Mutating an antibody Fv against a DUF192 domain-containing protein

The target is a DUF192 domain-containing protein from an Actinomycetes bacterium.

Target sequence: MTPSVVLEPGGVVLATRVRRARTLRERTRGLVGAPELVPGECLWIERPAHSLPGDAVHTFGMRYAVDVLFCDRDGGVRHVIHGLRPGRVSRFVPGARYVLELPAGTLDNDLAPGGRIIID

Starting Fv, with VH and VL each numbered sequentially: VH: EVQLVESGGGLVRPGRSLRLSCTVSGFTFSDYFMSWVRQAPGKGLEWISFITSKAYGLTKEYAASVKGRFTISRDDSKNIAYLQMNSLKTEDTAVYYCTRLGIRLDIEESAPYMDVWGQGTTVTVSS VL: DIQMTQSPSSLSASVGDRVTITCRTSQDVSNFLAWYQQKPGKAPKLLIFDADYLQTGVPSRFSGSGSGTVFTLTISSLQPEDFAAYYCQQHNDVPWTFGQGTRLEIK

Co-folded model of the target and the binder:
Amino acid sequence: MTPSVVLEPGGVVLATRVRRARTLRERTRGLVGAPELVPGECLWIERPAHSLPGDAVHTFGMRYAVDVLFCDRDGGVRHVIHGLRPGRVSRFVPGARYVLELPAGTLDNDLAPGGRIIID
Amino acid sequence: EVQLVESGGGLVRPGRSLRLSCTVSGFTFSDYFMSWVRQAPGKGLEWISFITSKAYGLTKEYAASVKGRFTISRDDSKNIAYLQMNSLKTEDTAVYYCTRLGIRLDIEESAPYMDVWGQGTTVTVSS
Amino acid sequence: DIQMTQSPSSLSASVGDRVTITCRTSQDVSNFLAWYQQKPGKAPKLLIFDADYLQTGVPSRFSGSGSGTVFTLTISSLQPEDFAAYYCQQHNDVPWTFGQGTRLEIK
Repeated sequence: MTPSVVLEPGGVVLATRVRRARTLRERTRGLVGAPELVPGECLWIERPAHSLPGDAVHTFGMRYAVDVLFCDRDGGVRHVIHGLRPGRVSRFVPGARYVLELPAGTLDNDLAPGGRIIID
Repeated sequence: EVQLVESGGGLVRPGRSLRLSCTVSGFTFSDYFMSWVRQAPGKGLEWISFITSKAYGLTKEYAASVKGRFTISRDDSKNIAYLQMNSLKTEDTAVYYCTRLGIRLDIEESAPYMDVWGQGTTVTVSS
Repeated sequence: DIQMTQSPSSLSASVGDRVTITCRTSQDVSNFLAWYQQKPGKAPKLLIFDADYLQTGVPSRFSGSGSGTVFTLTISSLQPEDFAAYYCQQHNDVPWTFGQGTRLEIK
């Protein structure tokens, strides 16, 4: 069974298939050279213990837009970007330890910081 | 002082190859993306390629007019960006500028912009 | 590809005049529009990016506005050193494209 990514409160399932990027190489490449995300899938990026401003999310080499969630160590949602287009760099989000990239349109347009992401 | 200095231009016959170099100083080269723009005699500006930094994946993009013939690259240890130009055509005749790309991190999303330009090097392709 | 059209193609103005150059894009480029100045025999110089953000070191008489498909560059009080060609450029989508240019001549 692959883990599910669930947004609380509300129990909204965001993804049932999770790709992980843990190493520096995986985090740098992101989705470049990998199959495009499909509905129900996300890329889960794990940042080092102390992320720096240069660790902003980017979409260079991509051909499609993604929704982006920035989460703290406990899964608390710190920031949301809807439809980050190819060839972009996001703002720096202080305190983000996990970043999820999902197909554009996956996240509810009125989603705001204050929720929590649970895996499983 | 930030400086970009292009070199390697010259007169070549169609079908031949030429490599342009862009030597940089006055900033931490490995932190910046780089681009090439050309200007044909008496004409406007045409973007031709960019390359991101290592931290952003060394991703390359090309204009359709040069894709498959030109290759952008960089050597961070030497502070040099390159443009390898193969299968040159007369329509490639232009002044070639290297440019540094800036990026903002203080806005929701940013796209690279050409904040510093070199003085250019002239490439002439003729029989 | 996003086509860029500048107007006017050329203009003459006197020192102290307010000058406006317009750039129209064939597709929505959001706010990702830059302006460059190019003097004869010289490389282009960035004036403005992100539609209205003034590059460091550029005199405050230069300003930009617009979003989407129509943008303007304004010089509020023209100086003798402003004689040049001016280009808009969208940095929204690859391939990045430039306008055809506007020649500004000082009377």

Nothing here is measured in an assay: all structures and effects on binding are a model's predictions.

1. The mutant VH G57Y + VH I107V + VL F32Y is predicted to bind better than the starting Fv and becomes the template, the design on which further mutations are made. In CDR-H2, Gly57 only grazes target Thr28, whereas Tyr57 lies against Thr28, Arg29 and Val32. VH Val107 keeps the backbone hydrogen bond to target Arg91, and VL Tyr32 rests on target Arg88 as the phenylalanine did. VH Glu109 also engages target Arg85 more fully, while VH Glu108 leaves target Ile81. The added packing at 57 is a plausible source of the gain, though no mutation is tested alone.

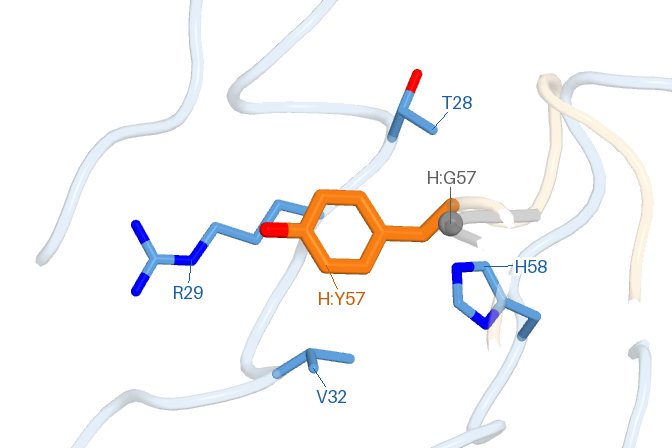
VH G57Y with target Thr28, Arg29, Val32 and His58, showing the old side chain in gray, the new in orange and the target in blue. In every panel, a dashed line is a polar contact in that particular model; the text goes by what most predictions agree on, which may be fewer bonds.

2. With VH F33M, the modelled interface improves, and this mutant is the new template. Both the old and new CDR-H1 side chains touch target Phe60, so the contacts alone do not explain the gain. Several VH residues surround that ring, and a flexible methionine may fit among them more easily.

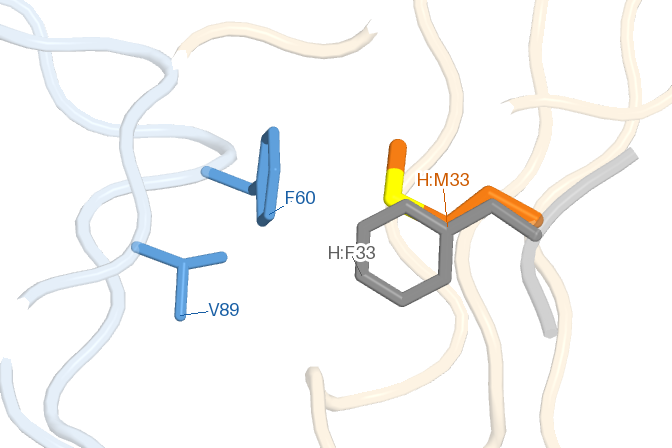
VH F33M with target Phe60 and Val89.

3. VH K54W is predicted to bind about as well as the template and is not kept. Lys54 in CDR-H2 hardly reaches target Thr28. Tryptophan finds a contact on target Leu24, but VH Glu109 stops packing against target Arg85. A new hydrophobic contact need not bring a net benefit.

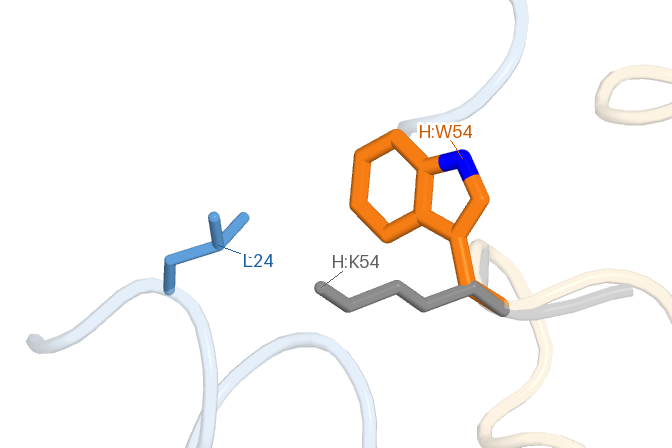
VH K54W beside target Leu24.

4. VH E109R is expected to be a weaker binder, so the template stands. Glu109 in CDR-H3 forms salt bridges with target Arg85 and Arg88. Arginine loses these, stays on target Leu84 and hydrogen-bonds to the backbone of His82 and Gly83 instead. VH Leu105 and Val107 also lose their backbone bonds to target Phe92 and Arg91. A positive charge beside two arginines probably unsettles the loop.

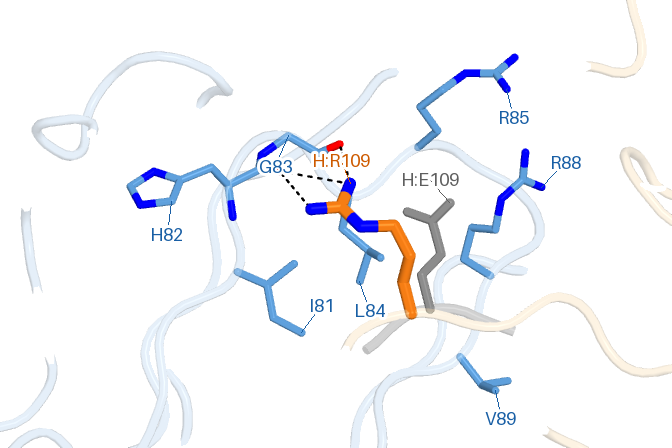
VH E109R among target Ile81, His82, Gly83, Leu84, Arg85, Arg88 and Val89.

5. VH Y56K + VH T59Q + VH E108Y is far inferior by the score and is dropped. Lys56 touches the same target residues as tyrosine (His58, Phe60 and Val89), but brings a charge to a largely nonpolar patch. Gln59 extends beyond target Phe60 to Val32 and Gly61. Tyr108 lies against target His79, Arg91 and Val93, giving up glutamate's hydrogen bonds and its salt bridge with Arg91. VH Leu105 loses its contacts too. Either change of charge could be costly, but their effects cannot be separated.

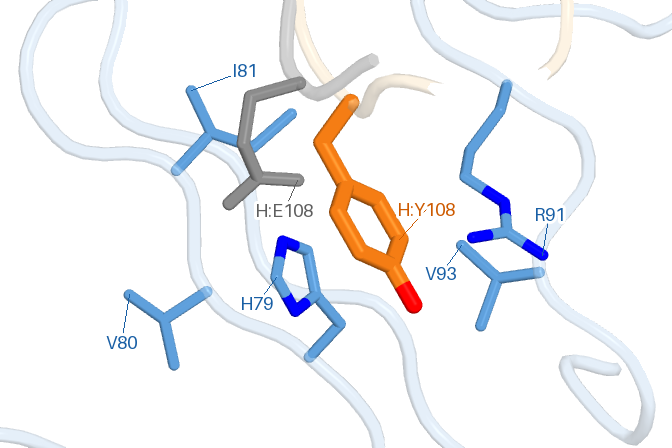
VH E108Y with target His79, Val80, Ile81, Arg91 and Val93.

6. VH T59V + VH I103V + VH E108D is predicted to boost binding, and all three mutations enter the template. Val59 replaces threonine's hydroxyl with a methyl beside target Phe60, and the smaller Val103 still reaches target Val89. Asp108 keeps the hydrogen bond to target His79 and the salt bridge with Arg91, losing a backbone bond to Arg91 but gaining contact with Ile81. A less polar neighbor for Phe60 and a snugger acid may both contribute.

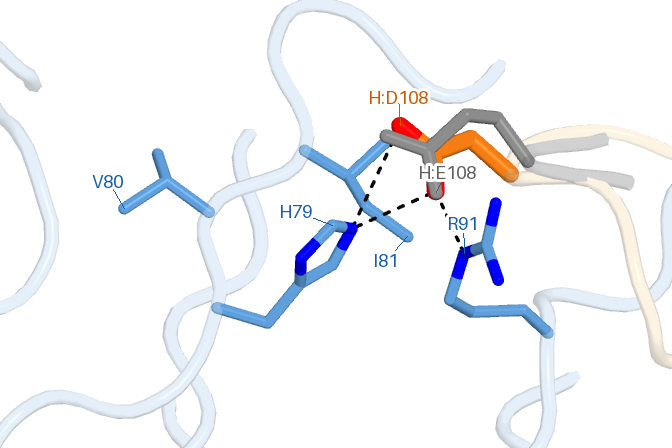
VH E108D with target His79, Val80, Ile81 and Arg91.

7. VH K54D leaves predicted binding essentially unchanged and is not adopted. Aspartate, like lysine, only brushes target Thr28, although VH Tyr57 picks up a contact with target Arg25. Since basic, aromatic and acidic residues fare alike, position 54 appears to be peripheral.

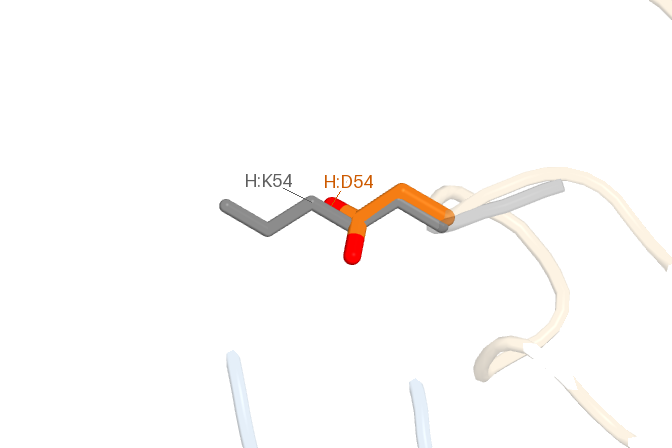
VH K54D, with no target residue near enough to draw.

8. VL Y32W is level with the template by the score, so tyrosine stays. The larger CDR-L1 ring covers target Arg85 as well as Arg88. However, the salt bridge from VH Glu109 to Arg88 disappears, as does a hydrogen bond from VL Ser30 to Arg85. The extra packing and the polar losses may cancel.

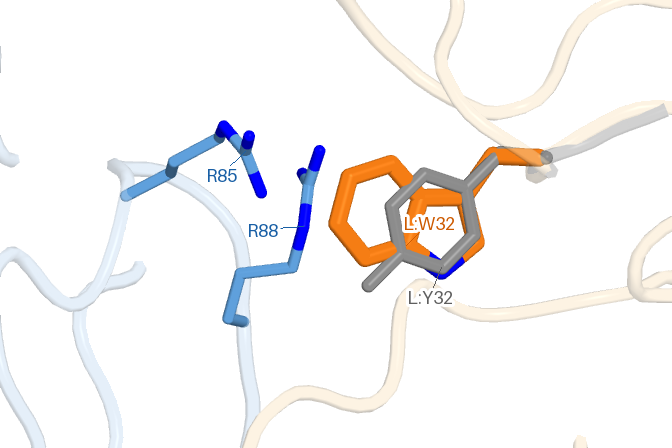
VL Y32W beside target Arg85 and Arg88.

9. With VH Y57R + VL S30K + VL Y32N, the modelled interface deteriorates, and the template is retained. VH Arg57 keeps target Thr28 and Arg29 but loses Val32. VL Lys30 replaces serine's hydrogen bond to target Arg85 with a nearby like charge, and VL Asn32 scarcely reaches target Arg88, on which tyrosine rested. Reduced packing and repulsion from an arginine-rich surface are both likely costs.

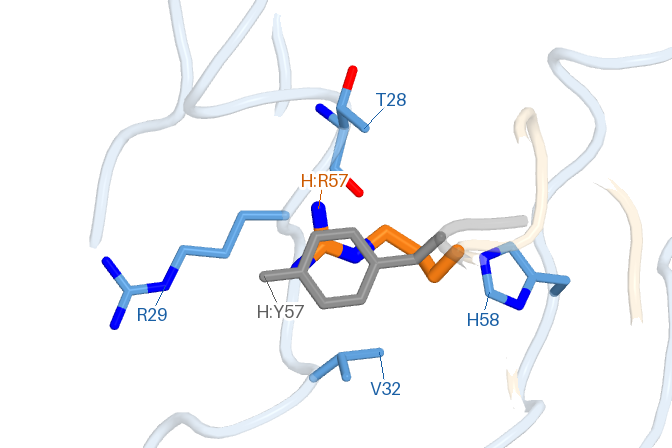
VH Y57R with target Thr28, Arg29, Val32 and His58.

10. VH Y56F + VH V107P + VH P112L is predicted to bind much worse and is discarded. Each position keeps its target partners: His58, Phe60 and Val89 for Phe56, the Arg91 backbone for Pro107, and Phe60 for Leu112. The losses lie elsewhere, in hydrogen bonds from VH Asp106 to target Arg91 and from VH Glu109 and VL Ser30 to target Arg85. Proline restricts the backbone, so adding one and removing another may distort CDR-H3, though the missing Tyr56 hydroxyl could also matter.

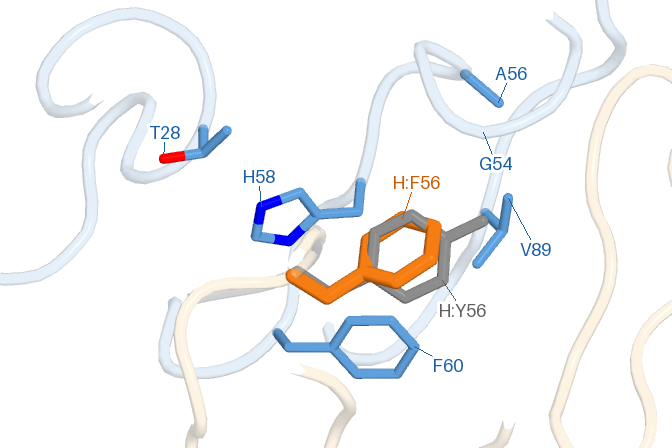
VH Y56F with target Thr28, Gly54, Ala56, His58, Phe60 and Val89.

11. VH F50Y makes no appreciable difference to predicted binding, and the template keeps phenylalanine. Either CDR-H2 ring sits against target Phe60. The added hydroxyl gains no partner on the target and seems merely to be tolerated.

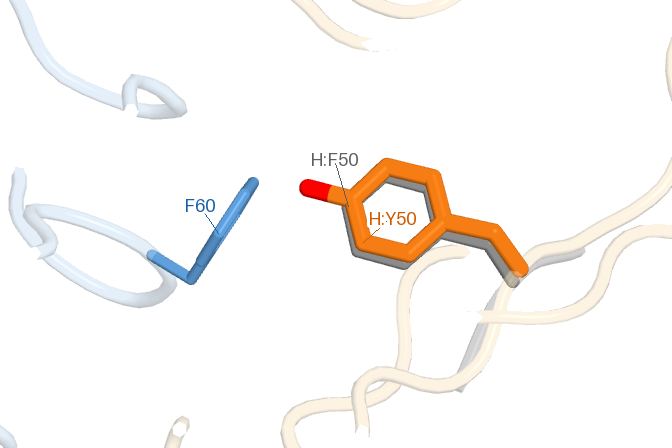
VH F50Y beside target Phe60.

12. VH Y57P + VH V59Q + VL H91D is predicted to diminish binding and is set aside. VH Pro57 exchanges target Val32 for His58, while VH Gln59 only skims target Phe60 and Gly61, losing valine's packing. VL Asp91, like histidine, makes little contact with target Arg88, and VH Glu109 loses its salt bridge to that arginine. VL Tyr32 does gain contact with target Arg85. Poorer nonpolar packing may be part of the cost, and the new acid forms no salt bridge in return.

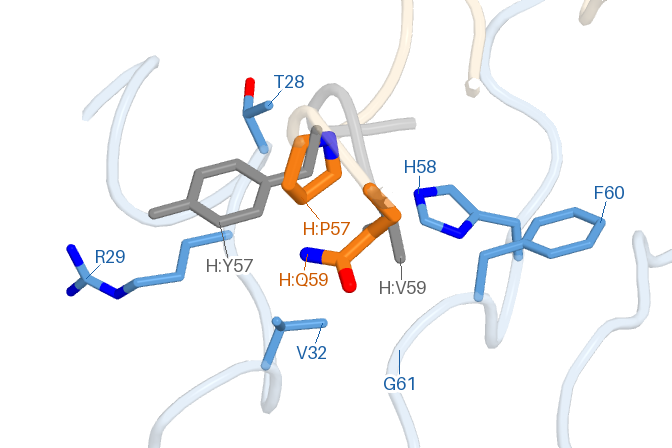
VH Y57P and VH V59Q with target Thr28, Arg29, Val32, His58, Phe60 and Gly61.

13. The mutant VH T52I + VH V103A + VL N92S is inferior by the score and goes no further. VH Ile52 touches target His58 in addition to Phe60, and VH Ala103 still meets target Val89. VL Ser92 retains asparagine's hydrogen bonds to target Arg88 but not to Arg85. Meanwhile, VH Tyr56 comes off target Phe60 and Val89, and VH Tyr57 off target Arg29, perhaps displaced by the bulkier residue at 52.

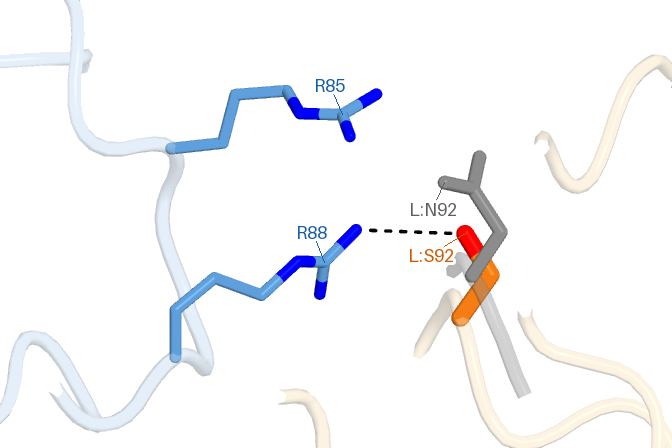
VL N92S with target Arg85 and Arg88.

14. VH T52V + VH V59I + VH V103M is expected to be a weaker binder, leaving the template in place. Val52 and Ile59 still contact target Phe60, and Met103 still contacts target Val89. Yet VH Tyr56 again loses Phe60 and Val89, and VH Tyr57 loses target Val32. Valine is about the size of threonine, so bulk at 52 cannot explain both this mutant and the previous one. The Thr52 hydroxyl may help position the tyrosines, although both mutants also alter 103.

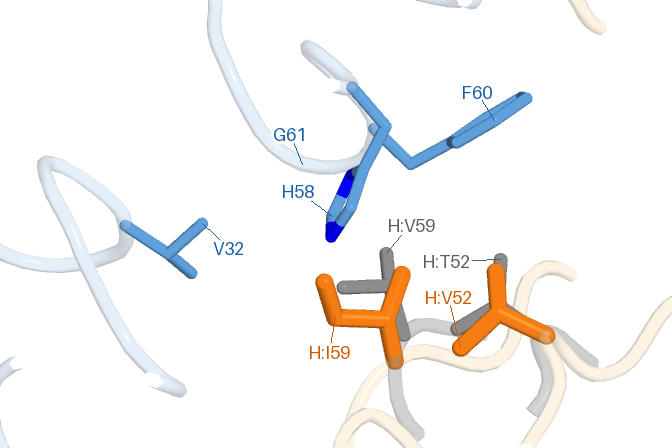
VH V59I and VH T52V with target Val32, His58, Phe60 and Gly61.

15. VH Y56D + VH Y57G + VH P112N is predicted to bind far worse and is rejected. In the template, Tyr56 covers target His58, Phe60 and Val89, Tyr57 covers target Thr28, Arg29 and Val32, and Pro112 meets target Phe60. The model cannot place this mutant reliably, so its contacts are unknown. Replacing three rings with glycine and small polar or charged side chains presumably removes too much packing surface.

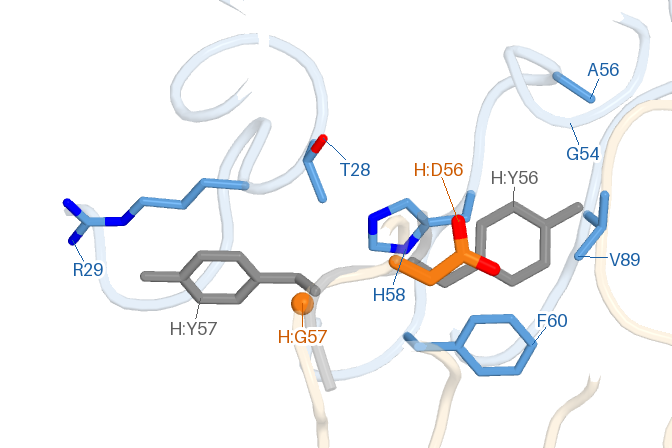
VH Y56D and VH Y57G, laid onto the template's pose, with target Thr28, Arg29, Gly54, Ala56, His58, Phe60 and Val89.

The best design overall is mutant 6, which is predicted to bind far better than the starting Fv and has a confidently modelled interface. It carries F33M + G57Y + T59V + I103V + I107V + E108D in VH and F32Y in VL.

Final Fv: VH: EVQLVESGGGLVRPGRSLRLSCTVSGFTFSDYMMSWVRQAPGKGLEWISFITSKAYYLVKEYAASVKGRFTISRDDSKNIAYLQMNSLKTEDTAVYYCTRLGVRLDVDESAPYMDVWGQGTTVTVSS VL: DIQMTQSPSSLSASVGDRVTITCRTSQDVSNYLAWYQQKPGKAPKLLIFDADYLQTGVPSRFSGSGSGTVFTLTISSLQPEDFAAYYCQQHNDVPWTFGQGTRLEIK

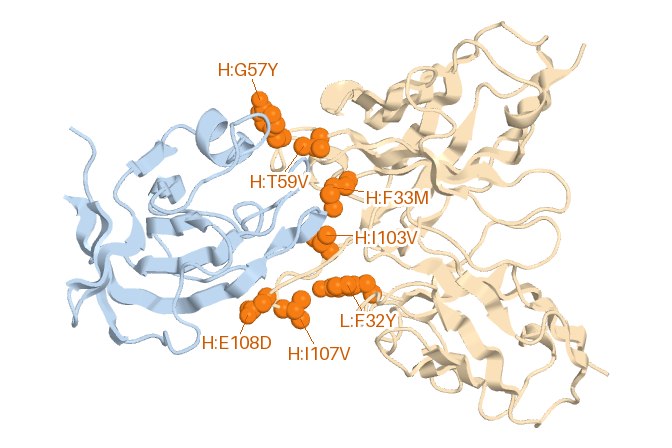
The whole final complex, with the target pale blue, the Fv pale orange and the side chains that differ from the start as orange spheres.

Against this target, the predictions favor a close, largely nonpolar enclosure of its Phe60, built from VH Met33, Phe50, Thr52, Tyr56, Val59 and Pro112. Methionine at 33 is the only gain traced to a single mutation, and either phenylalanine or tyrosine serves at 50. Nearby, the favored design puts VH Val103 on target Val89 and spreads the aromatic VH Tyr57 across target Thr28, Arg29 and Val32. VH position 54 appears to offer little.

The predictions also favor acidic and hydrogen-bonding partners for the target's arginines. VH Asp108 pairs with target Arg91, VH Glu109 with target Arg85 and Arg88, and VH framework Glu61 with target Arg63. VL Ser30 and Asn92 add hydrogen bonds at the Arg85 and Arg88 patch, with an aromatic ring at VL 32 lying against it. CDR-H3 should keep a shape that lets its backbone bond to target Val89, Arg91 and Phe92.

The clearest thing to avoid is arginine in place of VH Glu109. Other warnings come from combined mutations and are less certain: the predictions disfavor adding positive charge near the target's arginines, removing the acid at VH 108, replacing VH Thr52, Tyr56 or Tyr57, and moving prolines within CDR-H3.